The target was a TF-B3 domain-containing protein from Jatropha curcas.

Target sequence: MTKLDPEIKSDSIYKLCEKPLTKTDLEHQFIVPSEFLNEPAVLNESGEFKQKITSFDQDGKEWTFRLSIRKNEIYSKPTFTPASWRPFVKYFGLRDGDGVIFYIEKDDGARKIQIRGLRKINCMLLGNRPWAEVKKVENQASTSHYKA

Starting binder: GDPELEEAQRITLAIAEAAEESLEEILRKFPGNRTGKRLLREMQRFIRRLRRFMRDRGMSIEDKKAEIRRMFRELQELREELEILRIRLQRQQ

The predicted pose of the binder on its target:
Amino acid sequence: MTKLDPEIKSDSIYKLCEKPLTKTDLEHQFIVPSEFLNEPAVLNESGEFKQKITSFDQDGKEWTFRLSIRKNEIYSKPTFTPASWRPFVKYFGLRDGDGVIFYIEKDDGARKIQIRGLRKINCMLLGNRPWAEVKKVENQASTSHYKA
Amino acid sequence: GDPELEEAQRITLAIAEAAEESLEEILRKFPGNRTGKRLLREMQRFIRRLRRFMRDRGMSIEDKKAEIRRMFRELQELREELEILRIRLQRQQ
């Protein structure tokens, strides 16, 4: 066993965006936040949007979202289609008051997208939108403490 | 005491203690990780400060409410660093 794990200094991990889920996001399709529009991870080599976006959750599970752009609207935002997005919503039991956060992990020219569900912590005094990571739905009923 | 303040204190402590446990688990798997060691020490220092703050009786309720908001913001910054560390280590598994 090595006594030291080298810190990966050539890698860059950054928060792309944090989005409170709208009724449309929860019930239909995910409206892609504007931060994605210039993110190379969602663009092909020609600068066009990829058809499929792979994201990884906190357990390393792979989620493939299909990107759709409404052709008849000049300024419409792309979406993740309902068929590709709603399984994520169902798996984590996302609901009113929840959000999602995306990180971009850069590694030697490759870009991976990390996705996390977030649940609002109900405490008015803390003033911010404090969030707790959302577990898959099977694990939510037995947990009463917050996760880091 | 003030129930709103007490709830905020309990929530902040619970989140900090969960983050400390996560860092301890990380360091059991990656004992030489320098970022993990730094974050664990910073979190432990934060928890000590928070417990001293919770015991303090010299500050007014309104001053304590302002201070717990500031401390919670500091905790959230440490939690963001922890999440970035988790993403890095997920790749090494």

All structures and outcomes here were computed, and none was checked by experiment.

## Step 1: L5K, A8L and F30M

In the binder's first helix, L5 grazed target L125, while A8 rested against target L125 and L126. F30, in a loop, had no lasting contact. If tested, the triple mutant was predicted to come out behind the reference, meaning the best design so far, here the starting binder. It had no reliable placement on the target. Leucine may have crowded position 8, but the three swaps could not be separated.

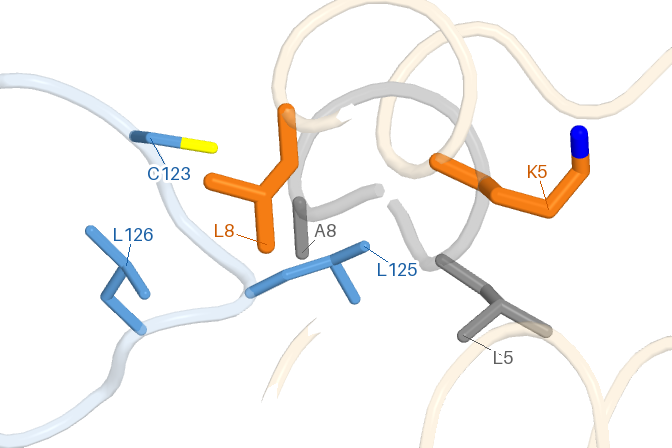
A8L and L5K near target C123, L125 and L126, with old side chains gray, new ones orange and target residues blue. Here and below, any dashes link polar atoms that lie close in one sampled model; the discussion ignores those that don't recur across predictions.

## Step 2: I87V

I87, in the binder's third helix, sat against target I13, Y103, E105 and Q114. The swap was expected to weaken the complex, and no dependable pose emerged. Valine is one carbon shorter and probably left this site underfilled.

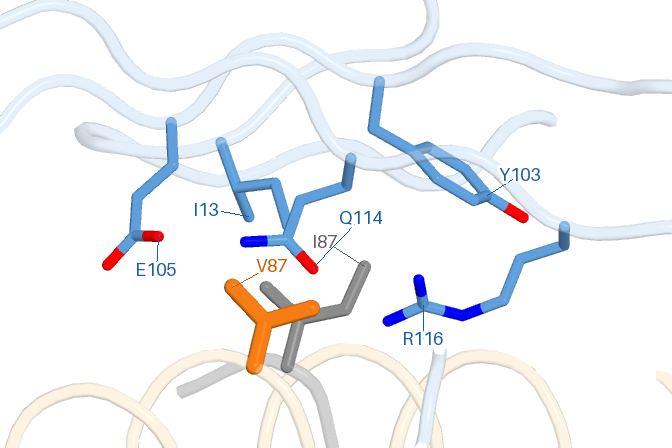
I87V among target I13, Y103, E105 and Q114.

## Step 3: E4I, Q76F and E80H

E4, in the first helix, leaned on target L125. In the third helix, Q76 brushed target P130 and W131, and E80 brushed target K15 and Y103. The mutant looked like a step backward in the prediction. Its position on the target was uncertain, so the contacts could not show which swap was responsible.

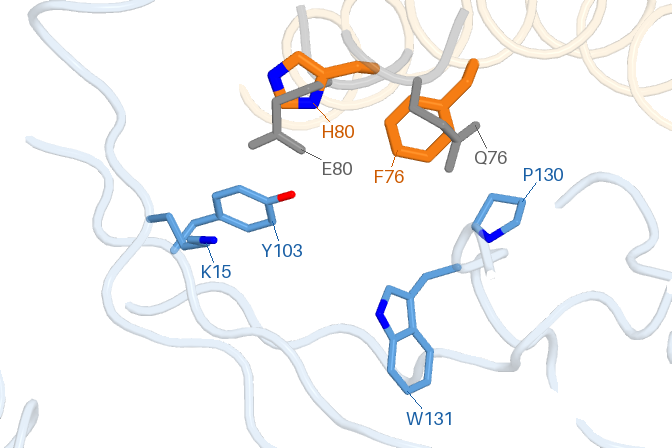
Q76F and E80H near target K15, Y103, P130 and W131.

## Step 4: F72R

The ring of F72, in the third helix, lay against target L126 and P130. If tested, F72R was predicted to finish far behind the reference. No convincing complex formed in the model. Arginine likely replaced good hydrophobic packing with a charge that was costly to shield from water.

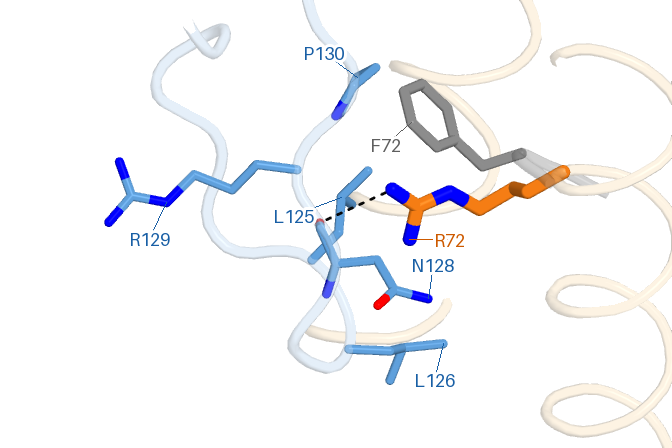
F72R beside target L126, R129 and P130.

## Step 5: F30L, G32H and I87L

In the binder's loop, F30 had no regular partner and G32 skimmed target D5. I87 occupied its site by target I13 and Y103. Together, the swaps were expected to weaken the complex, and the pose was unreliable. Leucine branches differently from isoleucine and might have fitted poorly at 87, though the loop swaps could also have mattered.

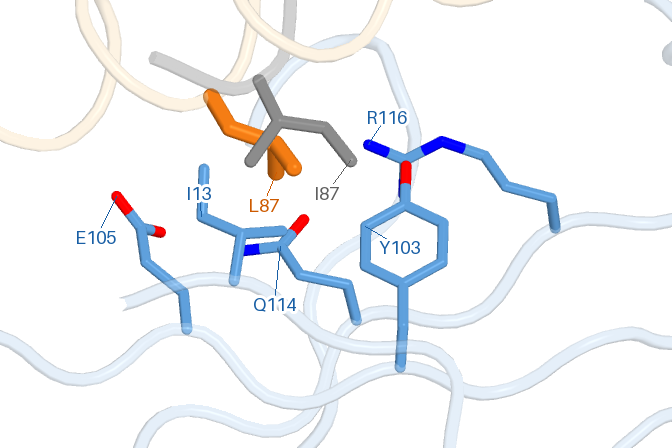
I87L among target I13, Y103, E105 and Q114.

## Step 6: F30L

This step changed only F30, the loop residue without a stable target contact. As modelled, the mutant looked like a wash. L30 found no partner either. Elsewhere, binder A19 and L82 met target A148, and binder R86 approached the like-charged target K147. The result suggested that G32H or I87L, rather than F30L alone, lay behind the previous loss.

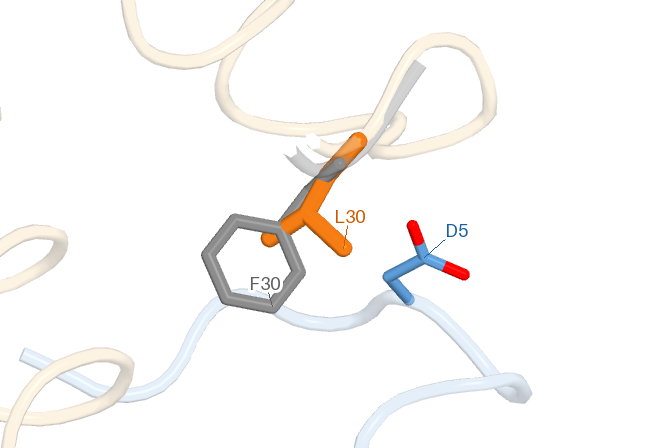
F30L with target D5.

## Step 7: R69W, I84S and Q90R

All three positions lay in the third helix. R69 pressed on target L125 and hydrogen-bonded to its backbone, and I84 touched target I13. Q90 hydrogen-bonded to target Q114 and the backbone of D57 and Q58. The combination was predicted to trail the reference if tested, and it had no trustworthy pose. Disrupted hydrogen bonds or lost hydrophobic contact were both plausible causes.

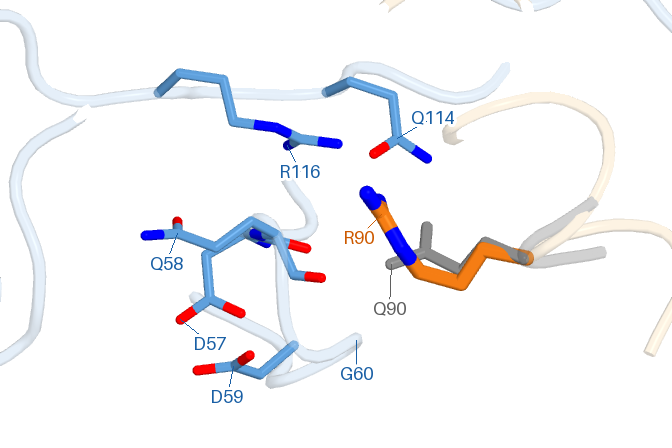
Q90R, with the variant laid onto the earlier design's pose, near target D57, Q58 and Q114.

## Step 8: A8I

The small methyl group of binder A8 nestled against target L125 and L126. A8I was expected to weaken the complex, and the model could not place it with confidence. Along with A8L in step 1, this suggested that the first helix passed too close to those leucines for a bulkier side chain.

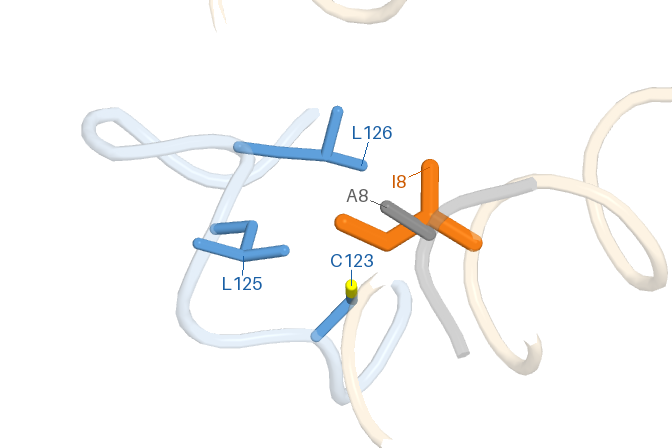
A8I beside target C123, L125 and L126.

## Step 9: G32K

G32, in the binder's loop, made only glancing contact with target D5. Computationally, the mutant looked no better or worse. K32 formed no lasting salt bridge or other target contact, and binder R88 lost touch with target I13. The lysine probably stayed in solvent.

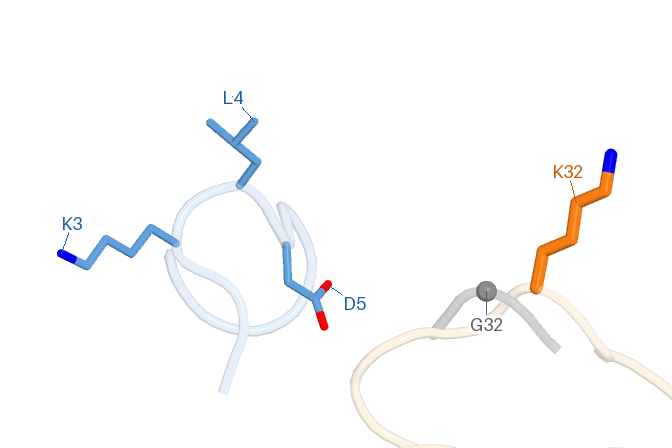
G32K near target K3, L4 and D5.

## Step 10: I87Q

This swap returned to binder I87, lodged among target I13, Y103, E105 and Q114. If tested, I87Q was predicted to fall behind the reference. Once more the pose was uncertain. Despite the polar neighbours, the amide seemed a poor substitute. Taken with the valine and leucine variants, this suggested a need for both isoleucine's shape and its hydrophobicity.

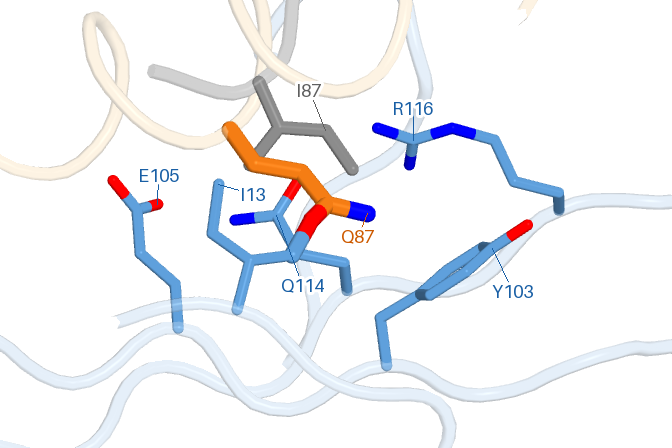
I87Q among target I13, Y103, E105 and Q114.

## Step 11: I15L

I15, in the first helix, rested on target Y146. The swap was expected to strengthen the complex, and the mutant became the reference. L15 touched the same tyrosine, so the contacts did not explain the gain. Leucine's greater preference for helices may have helped.

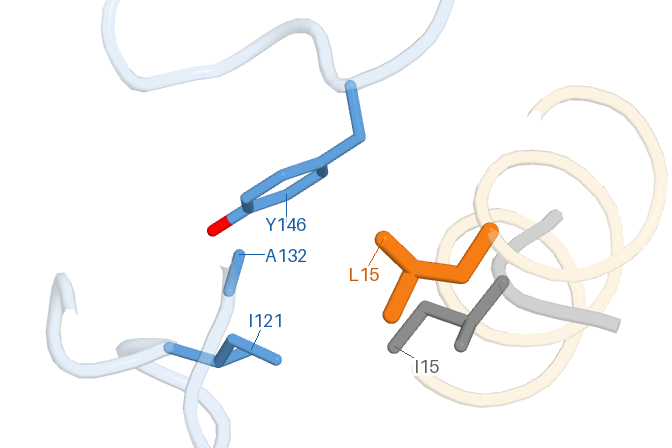
I15L near target I121, A132 and Y146.

## Step 12: E83M

E83, in the third helix, lay against target Y103 and formed a salt bridge with target R116, but also sat near the negatively charged target E133. The mutant looked like a large improvement in the prediction and took over as the reference.

M83 packed against both Y103 and R116, and binder L15 gained contact with target I121. Methionine probably relieved the repulsion from E133 while offering a flexible, nonpolar surface to the tyrosine ring and the arginine's long side chain. That apparently outweighed the lost salt bridge.

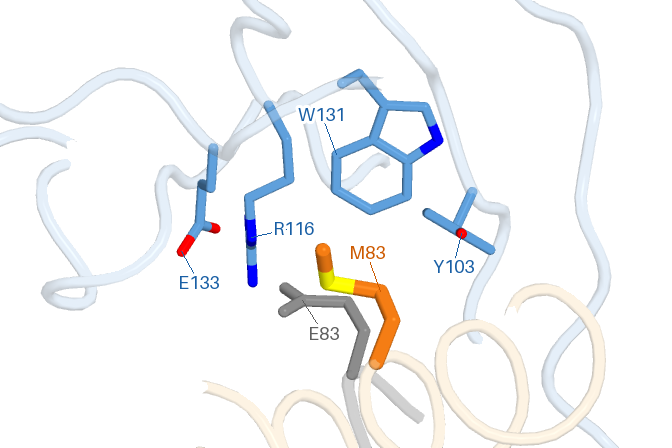
E83M among target Y103, R116, W131 and E133.

## Step 13: R86K

R86, in the third helix, formed a salt bridge with target E133. If tested, R86K was predicted to come out level with the reference, and it was not kept at this step. K86 preserved the bridge, and binder R88 picked up contact with target E7. Either positive side chain appeared to serve.

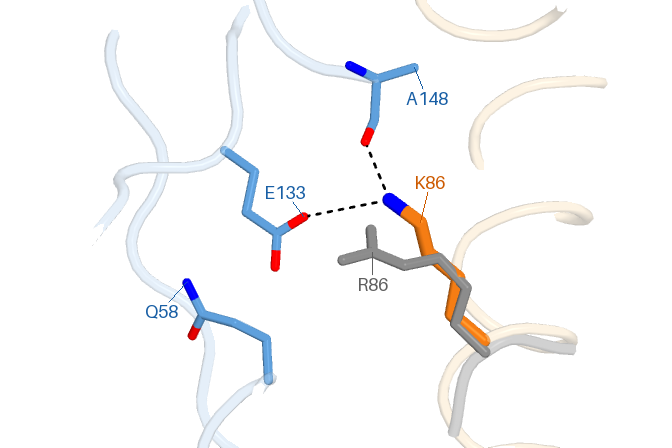
R86K near target Q58, E133 and A148.

## Step 14: E81Q

E81, also in the third helix, had no consistent target partner. The swap was expected to leave the complex essentially unchanged, so the reference stood. Q81 had no partner either, which probably explained why removing the charge mattered little.

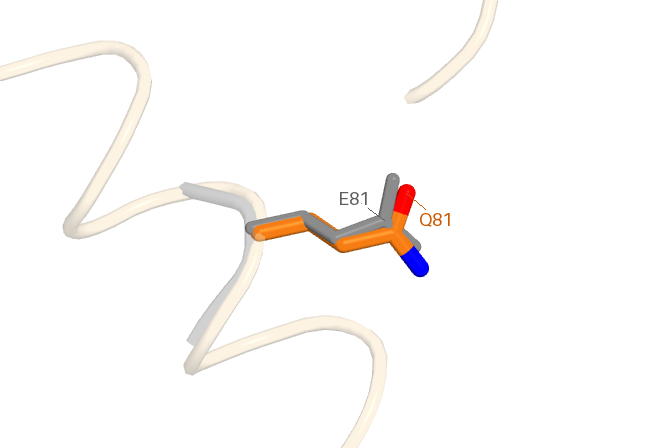
E81Q, with no target residue close enough to draw.

## Step 15: E24K

E24, in the first helix, made no sustained contact with the target. In the model, this mutant looked like a wash and was not retained. K24 also stayed clear of the target, apparently too far away for the reversed charge to count.

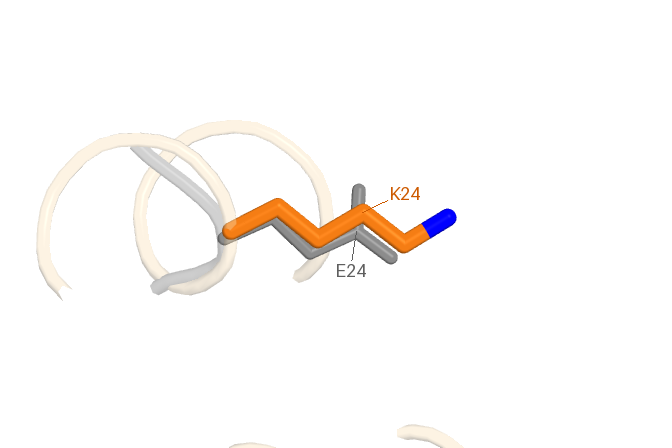
E24K, with no target residue within drawing range.

## Step 16: T12I, E77D and R86K

T12, in the first helix, only just reached target L126. In the third helix, E77 had no regular partner and R86 paired with target E133. If tested, the triple mutant was predicted to come out ahead, and all three swaps entered the reference.

I12 now packed against L126, D77 remained unengaged and K86 kept the salt bridge. Binder E4 met target M124, while binder E7 touched target C123 and hydrogen-bonded to the M124 backbone. Contacts from binder I11 to target L126 and from binder L15 to target I121 were lost. A better hydrophobic match at position 12 was a plausible explanation, since R86K alone had been neutral, but neither T12I nor E77D was tried separately.

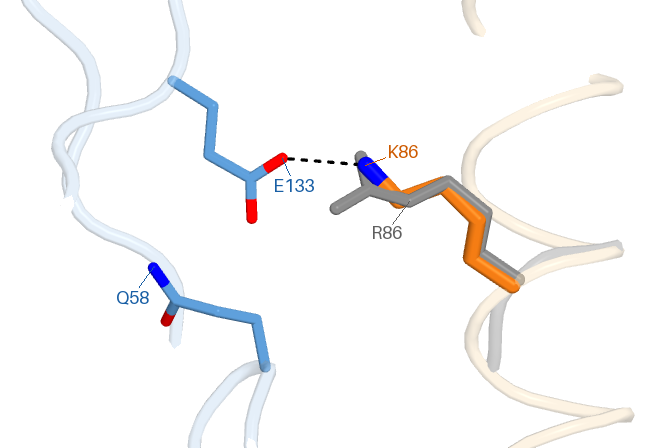
R86K near target Q58 and E133.

## Step 17: L15Y

In the reference, binder L15 lightly touched target I121, P130 and W131. L15Y was expected to weaken the complex and was discarded.

Y15 lay against target I121, W131, A132 and Y146. Binder F72 also reached target W131, and binder E80 formed a salt bridge with target K15. However, binder E4 and E7 lost their new contacts with target C123 and M124. The larger ring may have shifted the first helix, gaining contacts locally at the expense of those near its start.

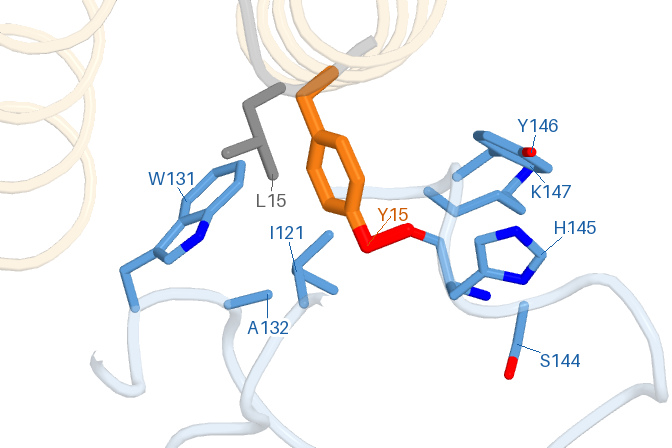
L15Y among target I121, W131, A132 and Y146.

## What the predictions favored

The best design came from step 16 and carried T12I, I15L, E77D, E83M and R86K. It was predicted to be far better than the start, with a confidently modelled interface.

Final binder: GDPELEEAQRIILALAEAAEESLEEILRKFPGNRTGKRLLREMQRFIRRLRRFMRDRGMSIEDKKAEIRRMFRELQDLREELMILKIRLQRQQ

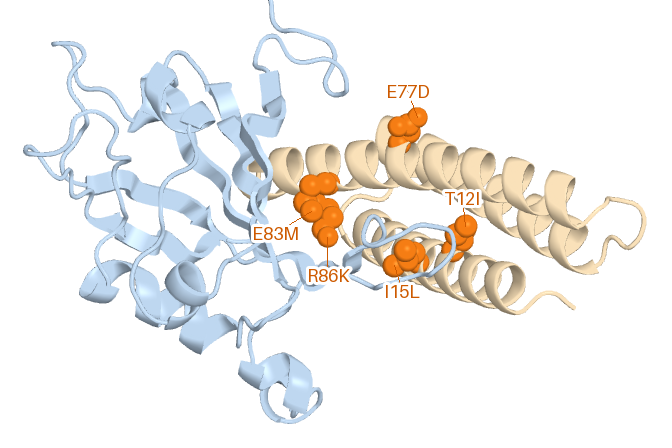
The whole final complex, with the target pale blue, the binder pale orange and side chains that differ from the start as orange spheres.

Against the target loop from I121 to P130, the predictions favored close hydrophobic packing from the binder: small A8, aromatic F72, and I11 and I12 alongside, although the last two were not probed individually. At position 15, leucine did better than isoleucine or tyrosine.

On the target's strands, they favored methionine at binder position 83, against Y103, R116 and W131, and isoleucine at 87, beside I13 and Y103. Either lysine or arginine at 86 suited target E133. Polar contacts completed the modelled interface, though their separate worth was not established: binder R79 bonded to the target W131 backbone, Q90 to target D57, Q58 and Q114, and R91 to target E105.

The predictions argued against bulk at binder positions 8 and 15, arginine at 72, glutamate at 83, and a shorter or polar side chain at 87. Single swaps at 24, 30, 32 and 81, which had little or no contact with the target, offered no predicted gain.